# Side-chain swaps in a minibinder against a thioredoxin fold protein

The target, a thioredoxin fold domain-containing protein from Alphaproteobacteria: MNFMRKSGWAFLAVVMLTYTLPNVAASEFAKREDGIHAQTWFKNLSFLELRDDLAEATKAGKGLVVIFEQKGCGSCKKLHEINFANKKLVKFISKNFDVLQINMYGSKEVTDMDGSAIKERKYAERVLVQFTPTTLFYGKTGKEIFRIPGYLSPKFYRRAFEYVLDRGPQRKILFPRWSRDRARAEKAKGGS

The starting binder, 64 residues long: MSEELKQKLKEKALEKIKENGVSDENSLKILSELEPVYGLDDYPDEEIIEIVSDVLDQYIESNQ

Modelled complex:
């Protein structure tokens, strides 16, 4: 048993060499091994079996969301550093949705809703994601019902998630009209 | 929000609606573009949404 403690000194030296590499303290925010931002509240990304992920979200009374990102994306940085630093927004999203993350140029396997297995990059191409961030919402049938193209500030990002929860896309109510009606209703109840 | 800024937002939103049509995707692109260009971070979302929604409604009515 003490044999491993003596080996720990050699590991400490090796760990200290790897410890001098760029780390979380240098970037201020956690990153995944593929260089995109990490969030502890995102659902397990190692599987990306979208039919199973959708079934699991549905069973929990939640929607399924995929956020497409890439390394070095400035708008993705804003999404994580501004929007996901807002604890009320994160609590709202995580309560109502399972959130997955796909690297637009990644090589992890994705099993699509039709059962086909393709790389992250090919999946992003298949669903016509051309820039990041893109937030893609699925309906209960596995079809895309809505997407957020690019960065939105926390207030509109929240509104977009609320719109999906209220079945705005399926009800064919345009997002701006829905948002206006919602804002007016909130003002009438509480005043500001 | 000043009346001058409101008018600029109306004109820009209408321009983008004419250019790209009526859809949720275009509506979100309009909001994504208007906010940083005009520095709207300090305005309530209801003020911005009222403007964009009113322009959308007027466009739809004018093109029936």
């Amino acid at each position: 048993m003490n044999f491993m403690r003596k080996s720990g000194w050699a590991f400490l030296a090796v760990v200290m060499l790897t410890y001098t590499l760029p780390n979380v303290a240098a970037s201020e925010f956690a990153k995944r091994e593929d260089g995109i931002h990490a969030q502890t509240w995102f659902k397990n990304l190692s599987f990306l079996e979208l039919r199973d992920d959708l079934a699991e979200a549905t069973k929990a009374g939640k929607g399924l969301v995929v956020i497409f990102e890439q390394k070095g994306c400035g708008s993705c940085k804003k999404l994580h550093e501004i929007n996901f630093a807002n604890k009320k927004l994160v609590k709202f999203i995580s309560k109502n949705f399972d959130v997955l993350q796909i690297n637009m140029y990644g090589s992890k396997e994705v099993t699509d809703m039709d059962g086909s297995a393709i790389k992250e990059r090919k999946y992003a191409e298949r669903v016509l994601v051309q820039f990041t961030p893109t937030t893609l919402f699925y309906g209960k049938t596995g079809k895309e019902i809505f997407r957020i193209p690019g960065y939105l500030s926390p207030k509109f990002y929240r509104r977009a998630f609320e719109y999906v929860l209220d079945r705005g896309p399926q009800r064919k109510i345009l997002f701006p009209r829905w948002s206006r009606d919602r804002a007016r209703a909130e003002k009438a109840k509480g005043g500001s | 929000m000043s009346e001058e800024l409101k008018q600029k937002l109306k004109e820009k939103a209408l321009e983008k609606i004419k250019e790209n049509g009526v859809s949720d995707e275009n509506s979100l692109k309009i909001l994504s573009e208007l906010e940083p260009v005009y520095g709207l971070d300090d305005y309530p979302d209801e003020e911005i949404i009222e403007i964009v929604s009113d322009v959308l409604d007027q466009y739809i009515e004018s093109n029936q």

The target's site combined a hydrophobic surface (F146, P149, F156, F175, P176) with a positively charged border (K155, R159, R177, R180, R184). The binder met it mainly through helices 2 and 3. All structures and effects on binding were computed, not measured.

Each variant was built on, and compared with, the best design so far, and its swaps were dropped unless noted as kept. Swapped residues always belong to the binder, and their contact partners to the target.

## 1. E50R/L56A

In helix 3, E50 lay against R180 and formed a salt bridge with R184, while L56 touched L174 and P176. The variant was predicted to bind far more weakly than the start. R50 only grazed R180, and A56 made no lasting contact. Charge reversal beside arginines and lost hydrophobic packing probably both mattered.

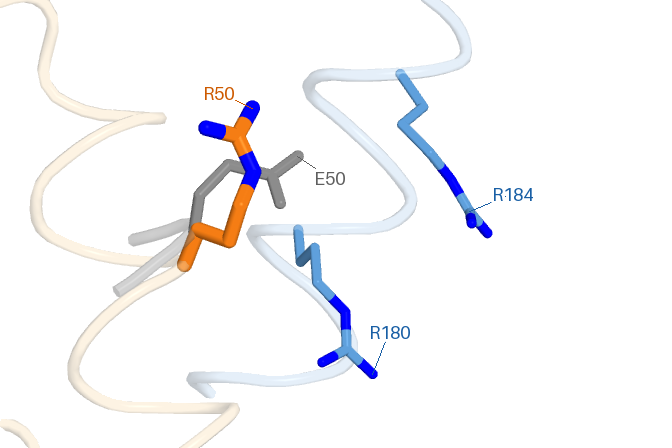
E50R near target R180 and R184, with the old side chain gray, the new one orange and target residues blue. The close-ups each come from a single predicted structure, whose polar contacts are dashed; the discussion ignores those that don't recur across predictions.

## 2. D24L/I60F

D24, in helix 2, hydrogen-bonded to Y163 and the F175 backbone; I60, in helix 3, brushed L174 and R177. The swaps greatly weakened the modelled association. No reliable bound arrangement emerged, possibly because a leucine side chain cannot make aspartate's hydrogen bonds.

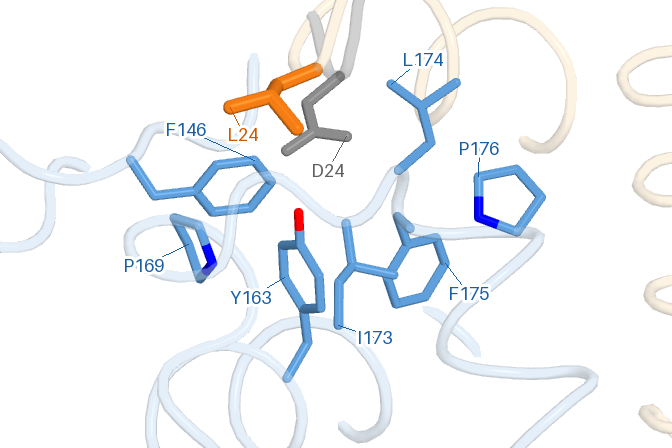
D24L among target F146, Y163, L174 and F175.

## 3. D42G/S53D

Loop residue D42 had no stable partner. S53, in helix 3, touched P176 and R180 and hydrogen-bonded to the P176 backbone. With these swaps in place, predicted binding was stronger, and both were kept. D53 formed salt bridges with R177 and R180, although binder D57 lost its bridge to R180. G42 stayed off the target, so the new charge pairing seemed the likelier cause, though neither swap was tested alone.

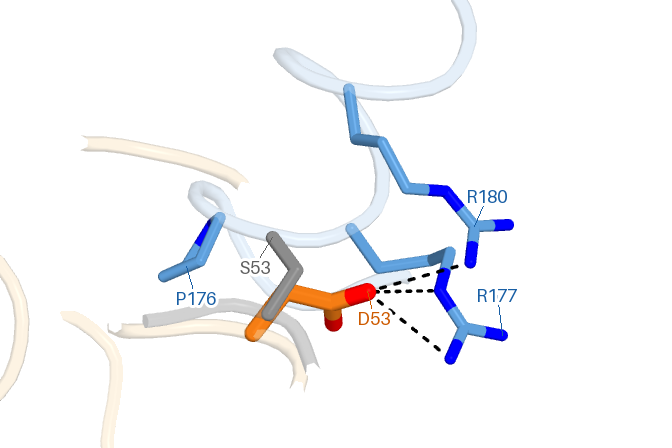
S53D beside target P176, R177 and R180.

## 4. K29E/S32D

In helix 2, K29 rested on P149, and S32 skimmed P149, Y151 and L152. The computed interaction suffered. Yet E29 still touched P149, and D32 hydrogen-bonded to the Y151 backbone, so the contacts did not explain the loss.

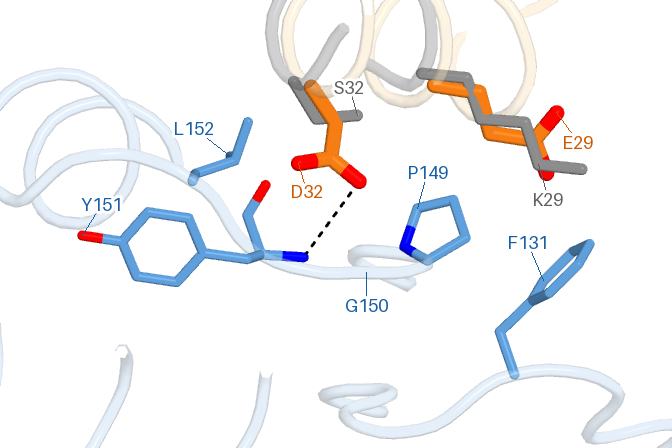
K29E and S32D near target F131, P149 and Y151.

## 5. L31N/E50S

L31, in helix 2, nestled against F156 and F175, while E50 paired with R184. The change was predicted to hurt binding badly. The binder could not be placed with confidence. Polar asparagine probably suited the aromatic rings poorly, and serine lacked the charge for a salt bridge.

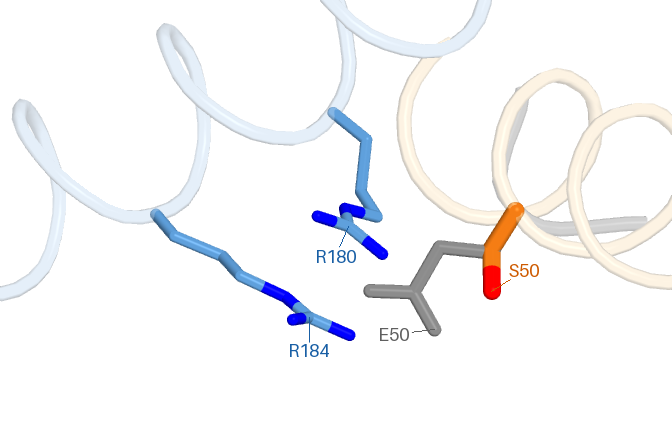
E50S, laid onto the earlier design's pose, near target R180 and R184.

## 6. L28V/E46R

L28, in helix 2, contacted F146, P149 and F175; E46, in helix 3, touched A183. The variant was expected to bind on par with the best design so far. V28 retained its partners and added I148 and L152, but R46 sat near the like-charged K187, and binder L31 lost F156. Gains and losses may have cancelled.

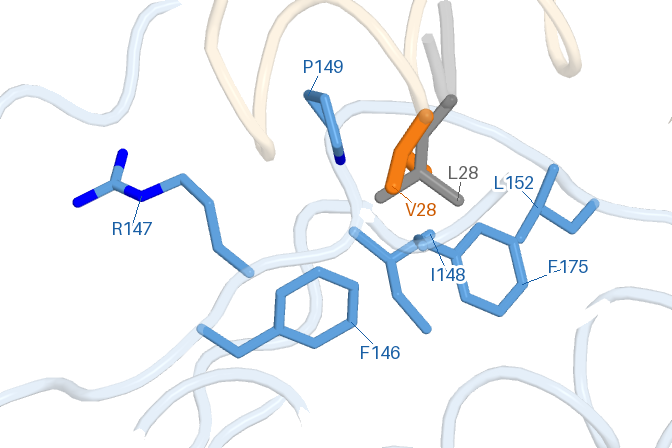
L28V among target F146, I148, P149, L152 and F175.

## 7. S27F/K29Q

In helix 2, S27 touched P176 and K29 touched P149. The swaps weakened the predicted association. F27 stayed on P176, while Q29 moved to F131. Binder D24, L31 and I49 each lost some packing, suggesting that the bulky ring disturbed the surrounding fit.

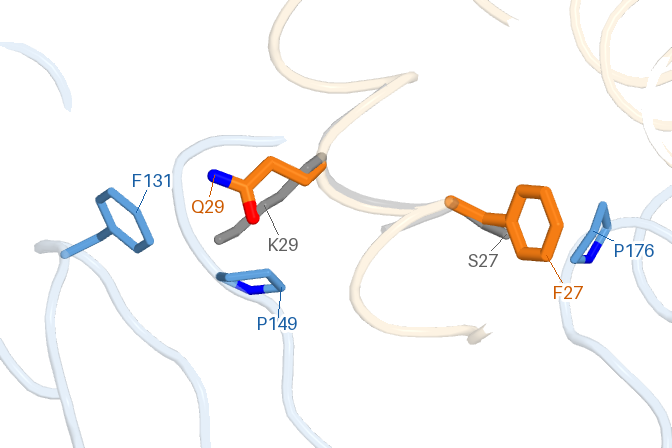
S27F and K29Q with target F131, P149 and P176.

## 8. S32L/E50A

S32 lightly touched P149, Y151 and L152, and E50 bridged to R184. With these swaps, modelled binding was weaker. L32 packed against P149, G150 and L152, but A50 hardly reached R180. The lost salt bridge may have outweighed the added packing.

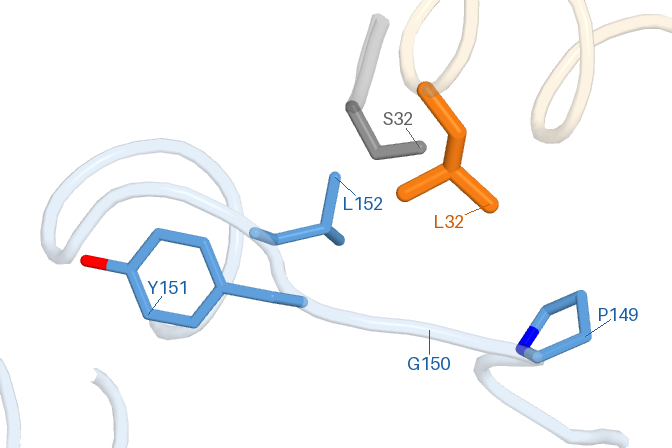
S32L beside target P149, G150, Y151 and L152.

## 9. K29E/D53E

K29 lay on P149, and D53 paired with R177 and R180. The predicted interaction suffered greatly. E29 nearly lost P149, while E53 retained the salt bridges and added a hydrogen bond to the R177 backbone. These contacts hardly accounted for so large a drop.

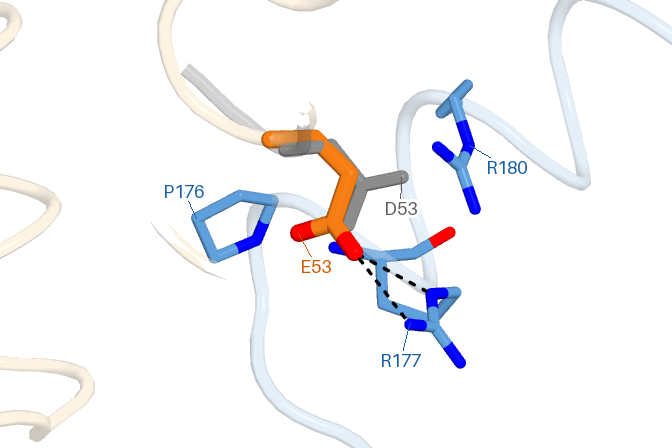
D53E with target P176, R177 and R180.

## 10. E25D/E35D

In helix 2, E25 touched P149, while E35 hydrogen-bonded to S153 and leaned on F156. The change severely hurt computed binding. No dependable complex was found. Both swaps preserved charge but shortened the side chain, so reach probably mattered at one or both positions.

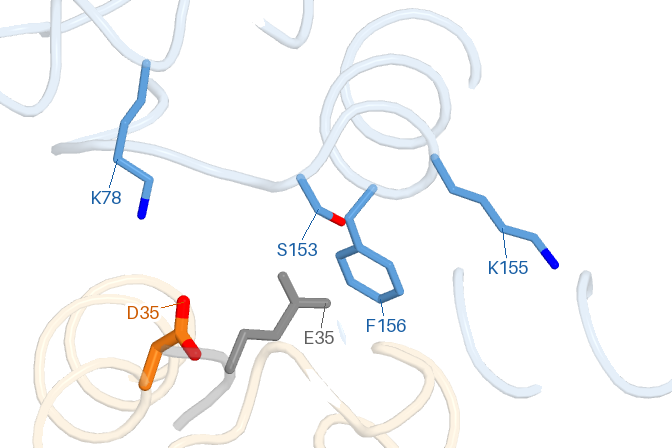
E35D near target S153, K155 and F156.

## 11. K29E/P36E

K29 contacted P149; P36, also in helix 2, had no lasting partner. The variant was predicted to bind more strongly, and both swaps were kept. E29 remained on P149, E36 made no stable contact, and binder S32 regained a hydrogen bond to the Y151 backbone. Since K29E had also appeared in losing variants, removing a helix-straining proline was the more plausible cause.

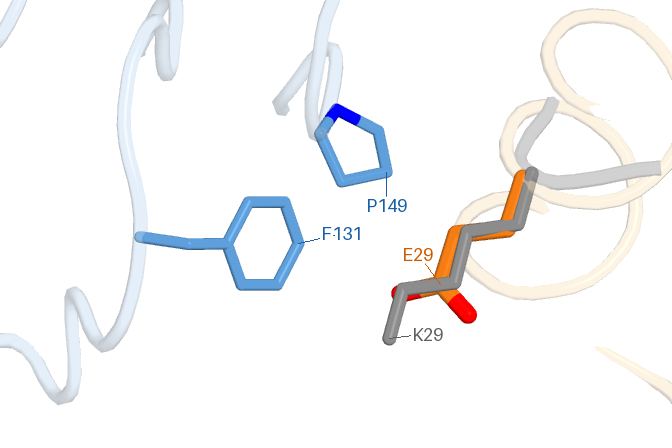
K29E beside target F131 and P149.

## 12. S27Y/D57L

S27 touched P176, and D57, in helix 3, paired with R177. The swaps sharply weakened the modelled association. Y27 reached F175 as well as P176, but L57 lost the salt bridge, and binder D24, E25 and E29 lost packing. Crowding and the missing charge could both have contributed.

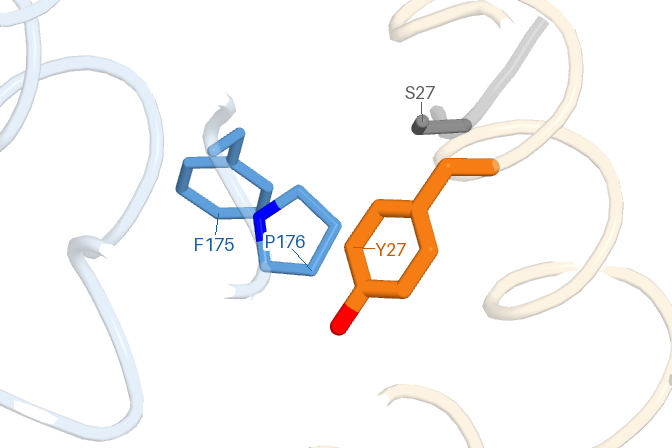
S27Y against target F175 and P176.

## 13. E29K/E35R

E29 rested on P149, while E35 hydrogen-bonded to S153, paired with K155 and touched F156. With these swaps in place, predicted binding was weaker. K29 held on to P149, but R35 merely brushed F156, and binder D45 lost its bridge to R159. Arginine was probably a poor neighbour for target K155.

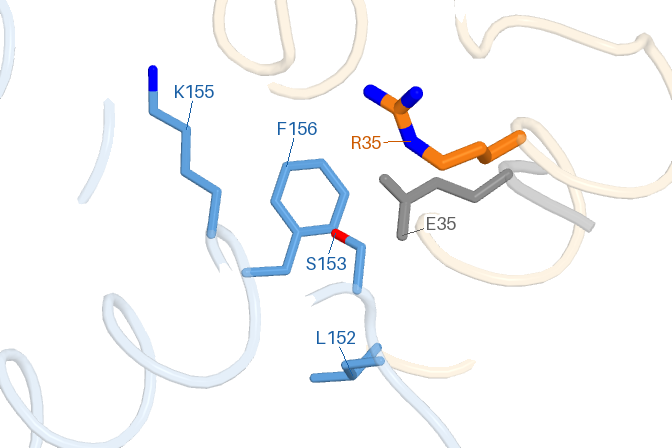
E35R near target S153, K155 and F156.

## 14. S27W/L28I

S27 touched P176; L28 sat among F146, I148, P149 and F175. The computed interaction suffered heavily. W27 added F175 and I28 added L152, but binder D24 lost its hydrogen bond to Y163, and binder L31 lost F175. Every aromatic at position 27 had coincided with a looser contact between D24 and Y163, suggesting limited room.

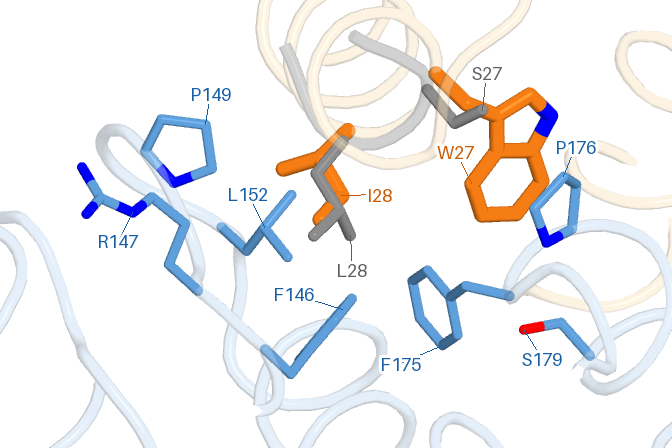
S27W and L28I among target F146, P149, F175 and P176.

## 15. L28D/S32E

L28 occupied the hydrophobic patch around F146, and S32 hydrogen-bonded to the Y151 backbone. The change was predicted to hurt binding greatly. The binder found no convincing placement, most likely because burying a charge among nonpolar side chains is costly.

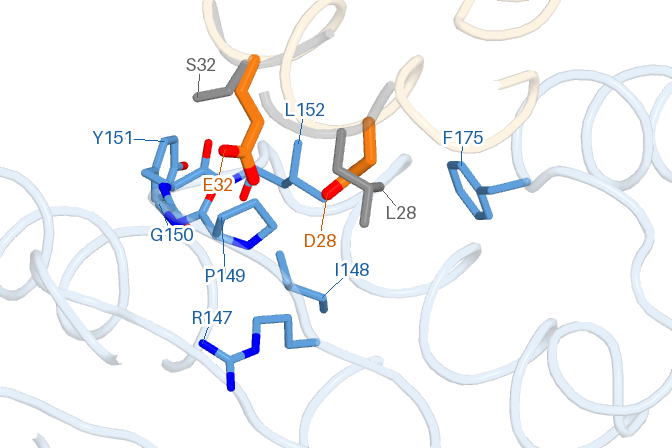
L28D and S32E, laid onto the earlier design's pose, near target I148, P149, Y151 and F175.

## 16. E46K/D53E

E46 now paired with K187, and D53 with R177 and R180. The variant was expected to bind more weakly. E53 preserved its salt bridges, whereas K46 faced K187 with a like charge. Repulsion was a plausible cause, although D53E had now appeared in two losing variants and may have shared the blame.

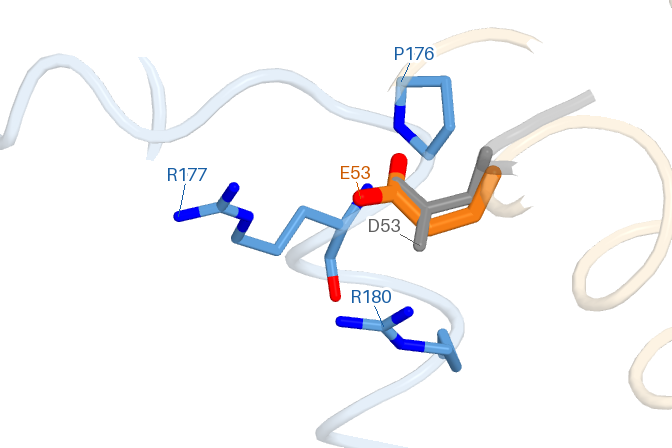
D53E beside target P176, R177 and R180.

## 17. S32D/D54V

S32 hydrogen-bonded to the Y151 backbone; D54, in helix 3, no longer had a steady partner. The swaps strengthened the predicted association, and both were kept. D32 only skimmed Y151 and L152, and V54 made no lasting contact. Elsewhere, binder D24 gained packing with F175, L28 reached L152, and L40 made a backbone hydrogen bond to K155, while some other packing was lost. A subtle repositioning may have helped, but the swapped residues' own contacts did not explain the gain.

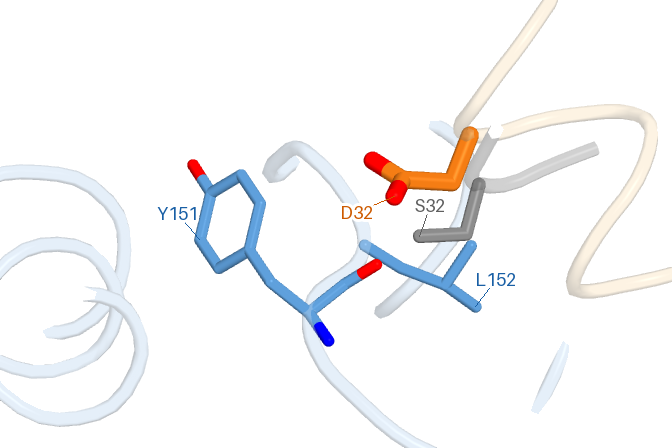
S32D near target Y151 and L152.

## 18. L31R/E50M

L31 lay against F156 and F175, and E50 bridged to R184. With these swaps, modelled binding was far weaker. No trustworthy arrangement emerged. As in variant 5, the likely costs were a polar group against aromatic rings and the loss of an acid beside arginines.

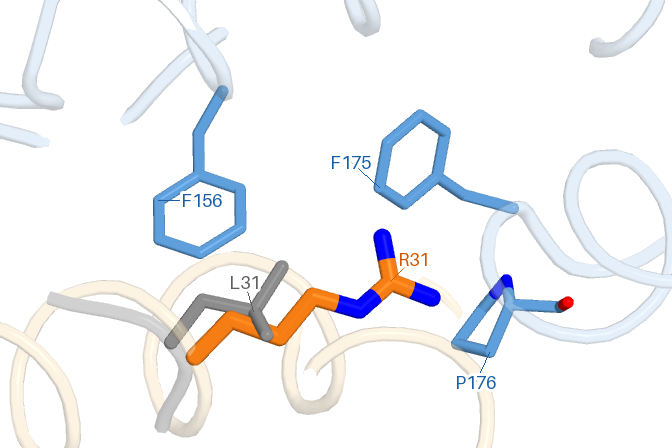
L31R, laid onto the earlier design's pose, near target F156, F175 and P176.

## The best design

Variant 17 was the best overall. It carried K29E/S32D/P36E/D42G/S53D/D54V and was predicted to bind far better than the start, with a confidently modelled interface. It included K29E/S32D, the pair that had lost in variant 4, which suggested that a swap's effect depended on the surrounding sequence.

Its sequence: MSEELKQKLKEKALEKIKENGVSDENSLEILDELEEVYGLDGYPDEEIIEIVDVVLDQYIESNQ

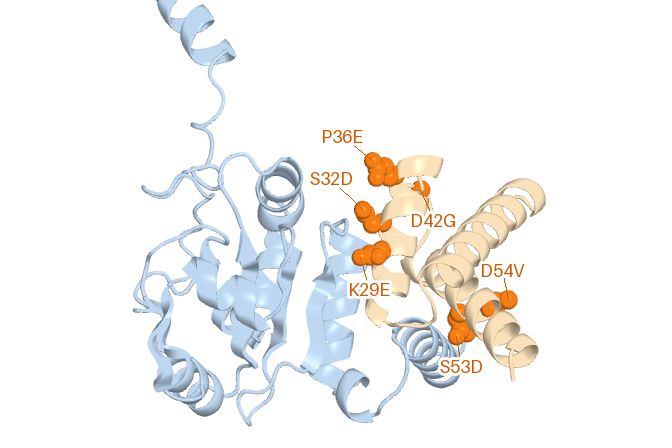
The final complex, with the target pale blue, the binder pale orange and side chains that differ from the start as orange spheres.

## What this target wants from a binder

The predictions favored a hydrophobic centre edged with acids, although the paired swaps left each position's role an inference. Binder L28 and L31, supported by I48, I49 and L56, covered the target's aromatic and proline surface. Valine appeared tolerable at position 28, and a small residue suited position 27.

Around that centre, the predictions favored binder D24 for hydrogen bonds to Y163 and the F175 backbone, and E35 for reaching S153 and K155. Binder D45, E46, E50, D53 and D57 matched the target's arginines, with aspartate apparently preferable to glutamate at 53. Positions off the interface, such as 36, may also have mattered.

The swaps to avoid, on these predictions, were aromatics at 27, polar or charged residues at 28 and 31, a shorter or positive side chain at 35, and removal of the acids at 24, 50 and 57.